# Antibody replacements against a bacterial SnoaL-like protein

The target was a bacterial SnoaL-like domain-containing protein.

Target sequence: MTDKLSDEQLAQLFAKQEITERLAAYCRAMDRIDLDLARSVFHPDAVLDYGAMFTGSTDEFAEFIGAVHPAFEGHVHHLGSIGINVHGDEAGSEAYVISRLRSRMDDGTFSDFVSYGRYVDEWQRRQGIWRISRRHYLHVLDETRPITAPAFPAGGSRDRNDPVYGALERPGKQNS

Starting antibody Fv, with each chain numbered sequentially: VH: QVQLLESGAELARPGASVKLSCKASGYNFTVYQMQWVRQRPGQGLEWIGAISIFYDLKRYSQKFKGKATLTADTSSSTASMQLSSLASEDSAVYYCARVSLSSHYWGQGTSVTVSS VL: DIQMTQSPSSLSASLGGKVTITCKANQDIRKFLAWYQHKPGKGPRLLIYYADRLASGISSRFSGSGSGRDYSFSISNLEPEDAATYYCLQSGGQASTFGGGTKLEIK

Predicted starting complex, target first:
Amino acid sequence: MTDKLSDEQLAQLFAKQEITERLAAYCRAMDRIDLDLARSVFHPDAVLDYGAMFTGSTDEFAEFIGAVHPAFEGHVHHLGSIGINVHGDEAGSEAYVISRLRSRMDDGTFSDFVSYGRYVDEWQRRQGIWRISRRHYLHVLDETRPITAPAFPAGGSRDRNDPVYGALERPGKQNS
Amino acid sequence: QVQLLESGAELARPGASVKLSCKASGYNFTVYQMQWVRQRPGQGLEWIGAISIFYDLKRYSQKFKGKATLTADTSSSTASMQLSSLASEDSAVYYCARVSLSSHYWGQGTSVTVSS
Amino acid sequence: DIQMTQSPSSLSASLGGKVTITCKANQDIRKFLAWYQHKPGKGPRLLIYYADRLASGISSRFSGSGSGRDYSFSISNLEPEDAATYYCLQSGGQASTFGGGTKLEIK
């Protein structure tokens, strides 16, 4: 006999899906320098702790990203393994992340800074919406790689003109 | 209260080097990049370079590559710019600035005079 | 480095009037453009960031617009204290670049 999922089991599944999509939205925001999207991942009173690199509010972090990240040639944040544990209106998660930040060098070559880290996050559901209340970034490994000649130009754009925004607003234009 | 205190005026001979400092207080020095800008007499503003301490990343205007060298010392919250091979056209007021996307704070400016 | 062409280089206008200044980049700077006011003896003052957003504490008489390579800045209802030199600054590339500046006189 297959038991029907309880309301609590359904809430668990929905919460885990929403949290997973918020983590992806954070990476999308970083890669497109979309500061409003980045802010939307966190509660207004969230604390972001990147260790010695940064500790502060979401607003301070967004200001930093907007000031510094446009100068990179490109960047990618790639999520790996994600674990989520939900307890009512609170949750904890761990997400592995690889970030690659490409700088153009004076001689026309590139240098890639590649960082392997973990997002250890505390979440709260407020007014029906899951957002991060505390972000703890744990650096694990990094490397710097010289790049002499990329084979292909980058597609898309690092702003809101990227095609992902049209795709996520749903093809066909009907929002219920 | 964010404050940037620049070092005092410099008088130098052609070919010499000077090091300008900018001591920061009232904010997280490692998070915000420090920019350097100059204004020659009767000229507009010129962007020289920036240092991002968070990424250990230095950027320079093409005009100032080889002329300016940017450093930062986190223990003293001090950003510095060394100007080398000074010439008369380097006589200017030099500013440091802490710049975020939506806010900025500027030092008072440091006068450098290069005279033969 | 990205080249910024700022126009006009000087401008004279009457109290209560409106002026518009433009900056054109030689490549797409994705709205990473700021507008500064600079008066003699003072540090530059940020007015507009991200092309069209008003900096904290700045009068709504100042406005900006634009995208891609083409950007505009306007001051409405001109006041005597608006006499200054105005600069755009792009931060969309590896190195930033000021425009050549626009000196505004109020007559």

All structures and binding outcomes here are model predictions, and none was measured experimentally.

## Candidate 1: heavy Q33T + Y55F + S102K

Heavy Q33 hydrogen-bonded to target A67's backbone, and heavy S102 to target E63. Heavy Y55 lay among target F64, V68, F72 and L101, hydrogen-bonding to target H69. The replacements were predicted to destabilize the complex severely. No reliable pose emerged, and the cause could not be isolated.

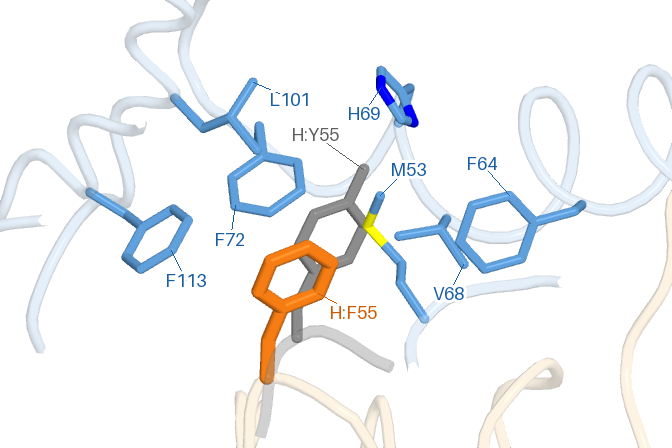
Heavy Y55F near target F64, H69 and F72, with the old side chain gray, the new orange and the target blue. Only one of the repeated predictions is pictured each time, with dashes for its possible hydrogen bonds; only those that persist from model to model count as bonds in the text.

## Candidate 2: light R30H

Light R30, in CDR-L1, hydrogen-bonded to target P70's backbone and met target D159, close to positively charged target R158. Histidine was expected to hurt. It touched R158 and bonded to D159 but lost P70, suggesting that arginine's reach mattered.

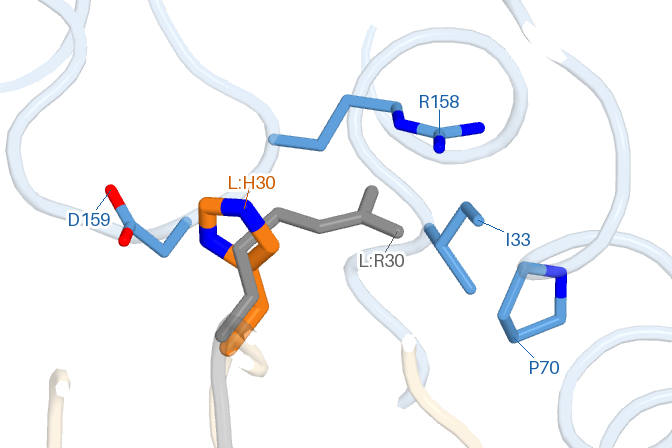
Light R30H beside target P70, R158 and D159.

## Candidate 3: heavy T30W

Heavy T30, in CDR-H1, only grazed target A52. The model predicted that tryptophan would destabilize the complex. Its ring merely brushed target A52 and M53, and these contacts did not explain the loss.

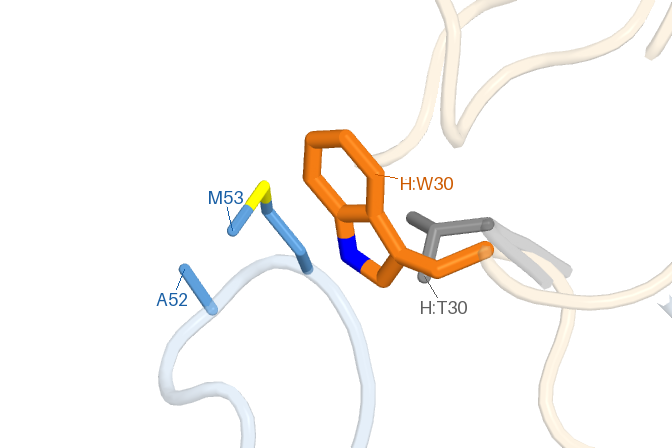
Heavy T30W beside target A52 and M53.

## Candidate 4: heavy V31A + S102N + light G92K

Heavy V31 rested against target F54 and F64, heavy S102 bonded to target E63, and light G92 skimmed target P70. This combination was expected to hurt badly. Alanine gained a backbone bond to target M53 but lost F64, while lysine added little. Heavy positions 100 and 102 both lost hydrogen bonds to E63, a plausible contributor.

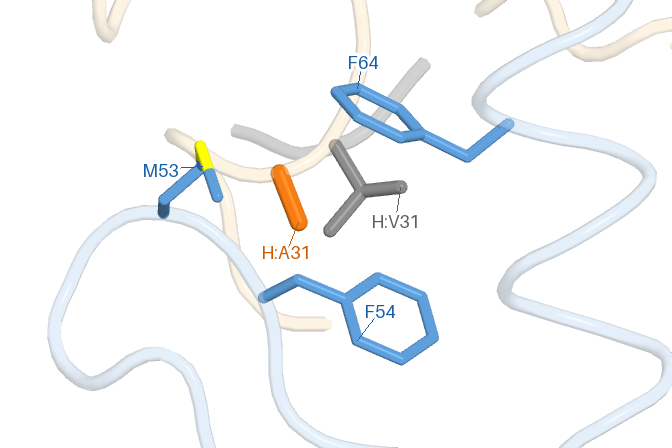
Heavy V31A with target M53, F54 and F64.

## Candidate 5: light F32W

Light F32, in CDR-L1, lay against target I33 and P70. Tryptophan was predicted to stabilize the complex, and this candidate became the parent. The larger ring also reached target G66, and heavy Y32 gained contact with target F64, probably making a snugger fit.

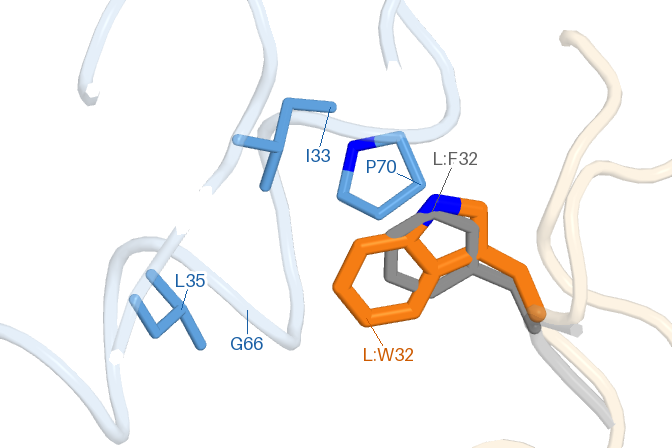
Light F32W with target I33, G66 and P70.

## Candidate 6: heavy K58T + L101F + S103R

Heavy K58 had no lasting target contact. In CDR-H3, heavy L101 touched target L35, E63 and G66, and heavy S103 grazed E63. Together the replacements were expected to help, and all were carried forward. Threonine remained uninvolved, phenylalanine kept leucine's partners, and arginine formed salt bridges with target D59 and E63. Charge pairing was a likely, though unisolated, reason.

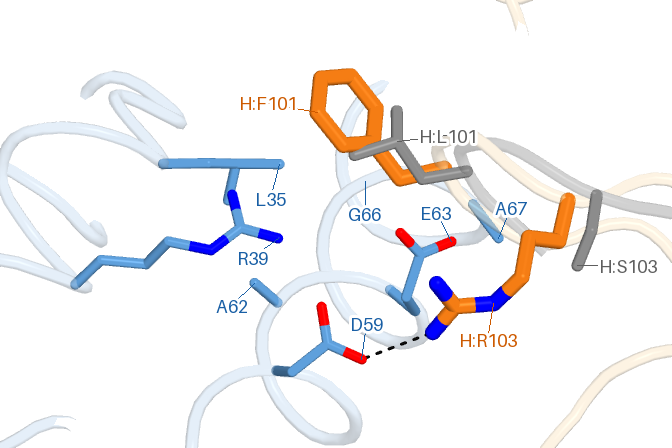
Heavy L101F + S103R with target L35, D59, E63 and G66.

## Candidate 7: heavy L57F

Heavy L57, in CDR-H2, leaned on target F72. Phenylalanine was predicted to leave stability about unchanged, so the parent stayed. The ring additionally reached target V68, A71 and S103, but broader contact brought no evident benefit.

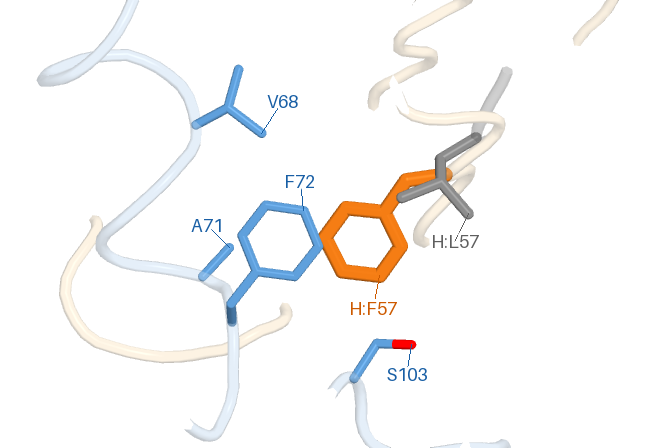
Heavy L57F with target V68, A71, F72 and S103.

## Candidate 8: heavy F54R + F101R + light W32M

Heavy F54 covered target M53 and F64, heavy F101 met target L35, E63 and G66, and light W32 touched target I33, G66 and P70. Severe destabilization was predicted, with no dependable pose. Removing aromatic rings and introducing charges probably suited these largely nonpolar patches poorly.

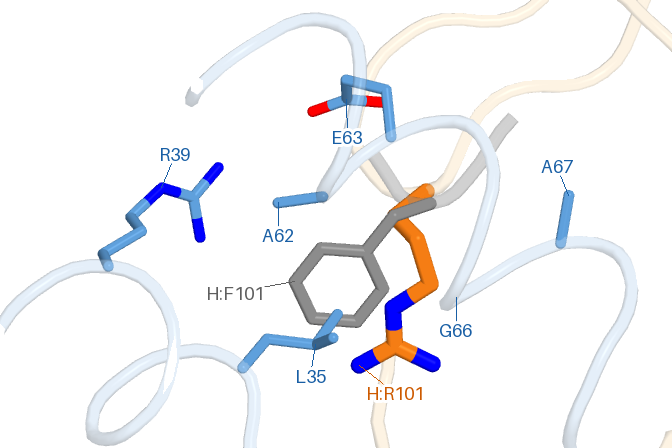
Heavy F101R, overlaid on the parent's pose, near target L35, R39 and E63.

## Candidate 9: heavy S52T + S102K + light G92E

Heavy S52 and light G92 brushed target V68 and P70 respectively, while heavy S102 hydrogen-bonded to target E63. The set was expected to hurt greatly. The model could not place the antibody reliably. S102K recurred from candidate 1, making it a suspect.

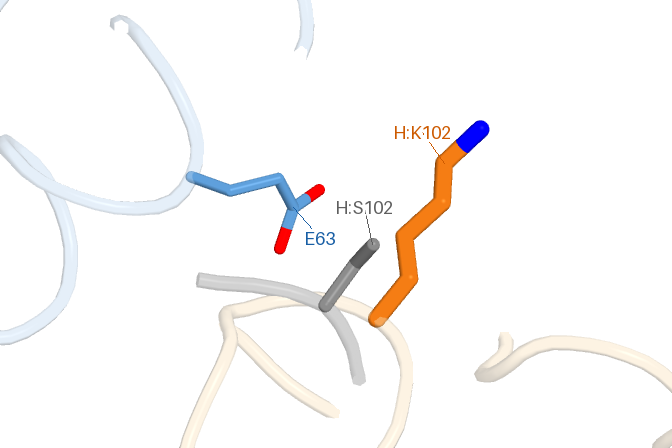
Heavy S102K, overlaid on the parent's pose, beside target E63.

## Candidate 10: heavy S102Y

Heavy S102 held target E63 through both backbone and side chain. Tyrosine alone was predicted to destabilize the complex sharply. It bonded to target R39 and touched target D59, A62 and E63, but serine's hydrogen bonds vanished. Heavy F101 also lost a bond to E63, and heavy R103 its bridge to D59. A small hydroxyl side chain apparently fitted this network better, consistent with the asparagine and lysine candidates.

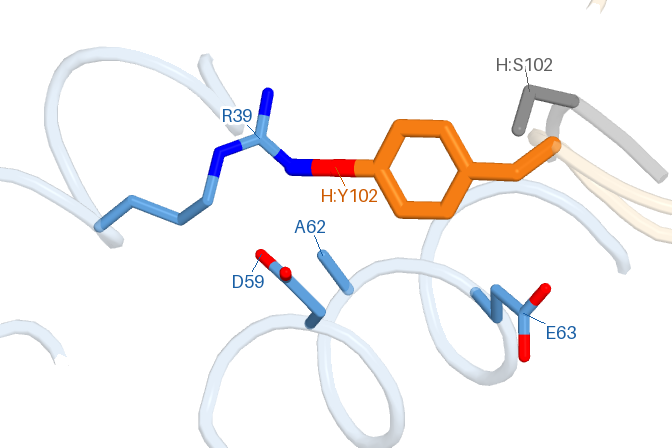
Heavy S102Y among target R39, D59, A62 and E63.

## Candidate 11: heavy Q33S + S102K + R103S

Heavy Q33 engaged target A67 and V68, heavy S102 bonded to target E63, and heavy R103 bridged target D59 and E63. These replacements were expected to hurt considerably. Heavy S33 lost the A67 bond, heavy K102 approached positive target R39, and heavy S103 offered E63 hydrogen bonds in place of the salt bridges. Any of these could have contributed.

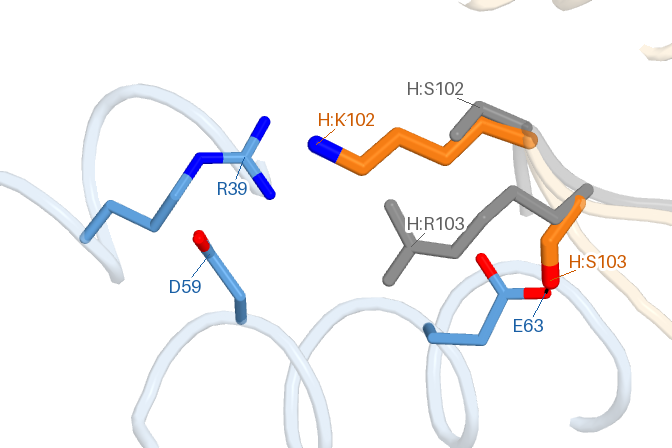
Heavy S102K + R103S with target R39, D59 and E63.

## Candidate 12: heavy Y55F + F101L + S102K

Heavy Y55 bonded to target H69 amid nonpolar neighbors, heavy F101 touched target L35 and G66, and both heavy F101 and S102 bonded to target E63. The prediction was for strong destabilization, without a trustworthy pose. Because S102K again accompanied Y55F, the value of tyrosine's hydroxyl remained unresolved.

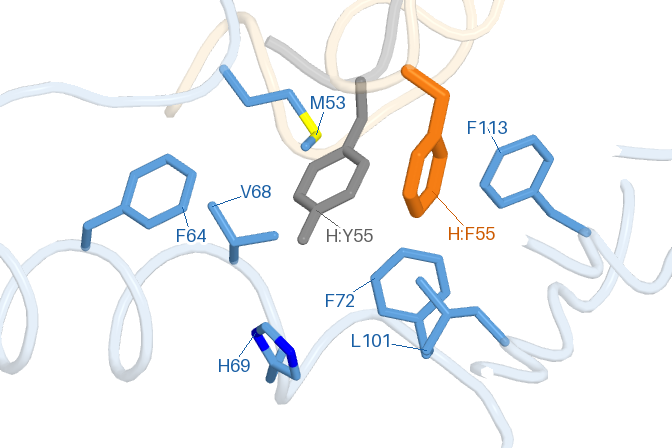
Heavy Y55F near target F64, V68, H69 and F72.

## Candidate 13: heavy L57F + light W32F + R53S

Heavy L57 touched target F72, light W32 met target I33, G66 and P70, and light R53 formed a salt bridge with target D36. The combination was predicted to stabilize the complex and became the parent. Heavy F57 added target A71 and S103, and light R30 gained a bond to target R158's backbone, although the G66 contact and D36 bridge disappeared. L57F alone had been neutral and light W32 previously favorable, so the gain had no clear single source.

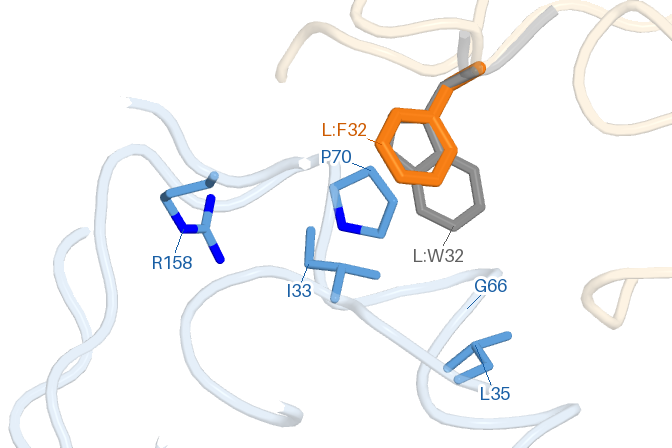
Light W32F with target I33, G66 and P70.

## Candidate 14: heavy R103H + light F32A + G92V

Heavy R103 paired with target D59 and E63, light F32 lay on target I33 and P70, and light G92 grazed P70. The changes were expected to hurt severely. No convincing pose was found, perhaps because a dependable positive charge and an aromatic ring were removed together.

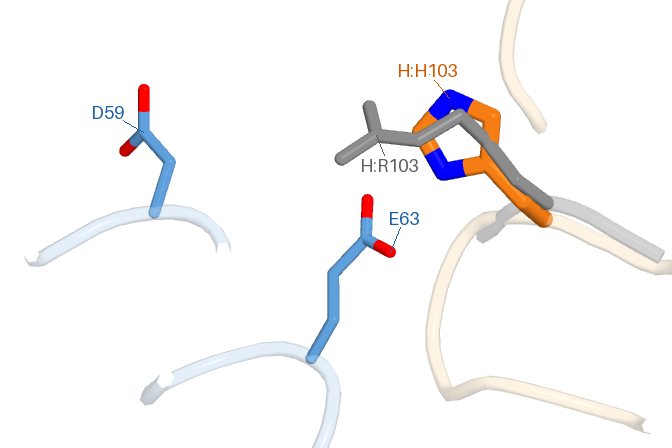
Heavy R103H beside target D59 and E63.

## Candidate 15: heavy N28F + light R30N + F32V

Heavy N28 skimmed target M53 and F54. Light R30 bonded to the backbones of target P70 and R158, and light F32 touched target I33 and P70. A large destabilization was predicted, and the pose was uncertain. The shorter light-chain side chains may have fallen short of P70.

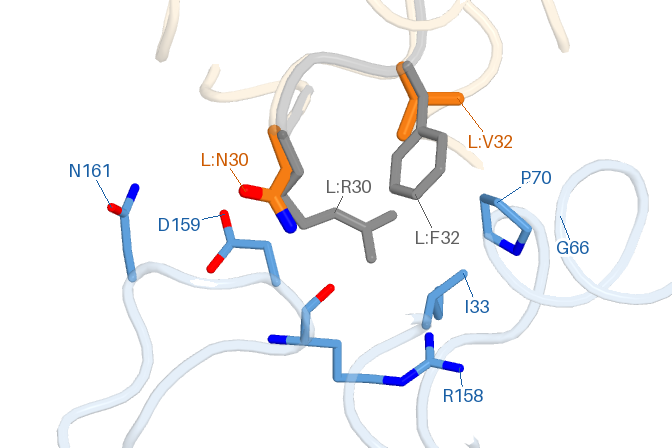
Light R30N + F32V, overlaid on the parent's pose, near target I33, P70 and R158.

## Candidate 16: heavy F54L + R103Q + light R30K

Heavy F54 covered target M53 and F64, heavy R103 bridged target D59 and E63, and light R30 bonded to target P70 and R158. This candidate was expected to hurt markedly. Leucine kept the old partners, but glutamine only brushed E63 and lysine retained just target D159. Heavy Y32 also lost target E60, E63 and F64. The missing polar bonds probably contributed.

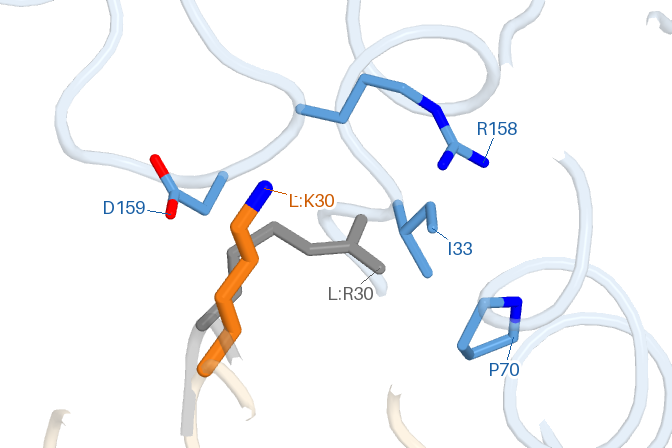
Light R30K with target P70, R158 and D159.

## Candidate 17: heavy F101R

Heavy F101 lay against target L35 and G66, its backbone bonded to target E63. Arginine was predicted to destabilize the complex. It preserved those contacts but brought positive charge near target R39, and heavy R103 lost its E63 salt bridge. Repulsion was a likely cause.

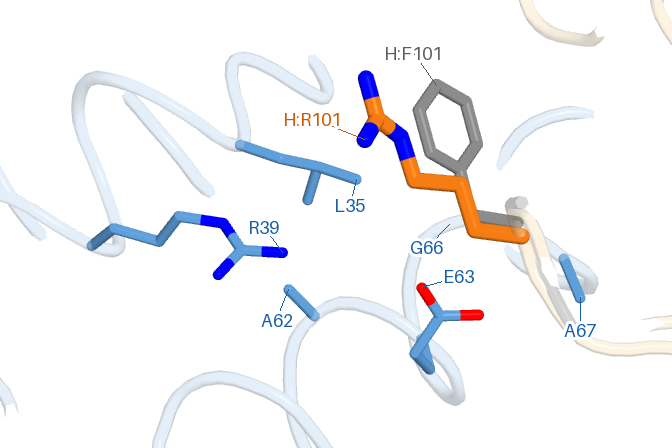
Heavy F101R with target L35, R39, E63 and G66.

## The final design and what the target favored

Candidate 13 was the best overall, with a confidently modelled interface and a large predicted improvement over the start. It carried heavy L57F + K58T + L101F + S103R and light R53S.

Final sequence: VH: QVQLLESGAELARPGASVKLSCKASGYNFTVYQMQWVRQRPGQGLEWIGAISIFYDFTRYSQKFKGKATLTADTSSSTASMQLSSLASEDSAVYYCARVSFSRHYWGQGTSVTVSS VL: DIQMTQSPSSLSASLGGKVTITCKANQDIRKFLAWYQHKPGKGPRLLIYYADSLASGISSRFSGSGSGRDYSFSISNLEPEDAATYYCLQSGGQASTFGGGTKLEIK

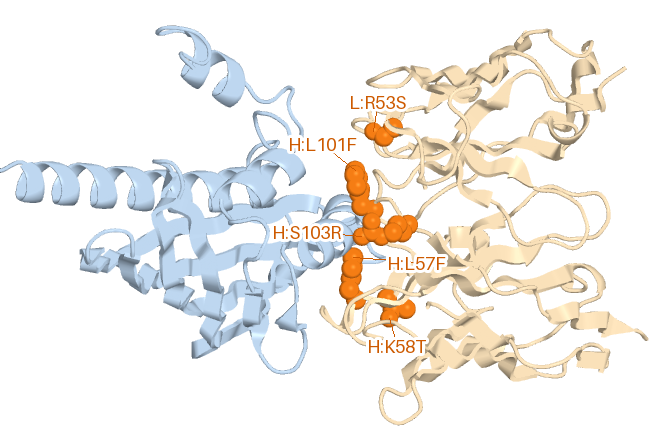
The final complex, with the target pale blue, the antibody pale orange and side chains differing from the start as orange spheres.

The predictions favored a CDR-H3 organized around target E63: serines at heavy 100 and 102, an uncharged hydrophobic residue at heavy 101, and arginine at heavy 103, also reaching target D59. They favored an aromatic ring at light 32 and arginine at light 30 beside target P70. Heavy V31, F54 and Y55 covered the nonpolar surface around target F64, and heavy Q33 bonded to target A67, though none was tested alone. Heavy 57 accepted leucine or phenylalanine, and light R53's salt bridge appeared dispensable.

The predictions argued against larger side chains at heavy 102, tryptophan at heavy 30, and positive charge close to target R39. Extra contacts seldom compensated for lost hydrogen bonds or salt bridges.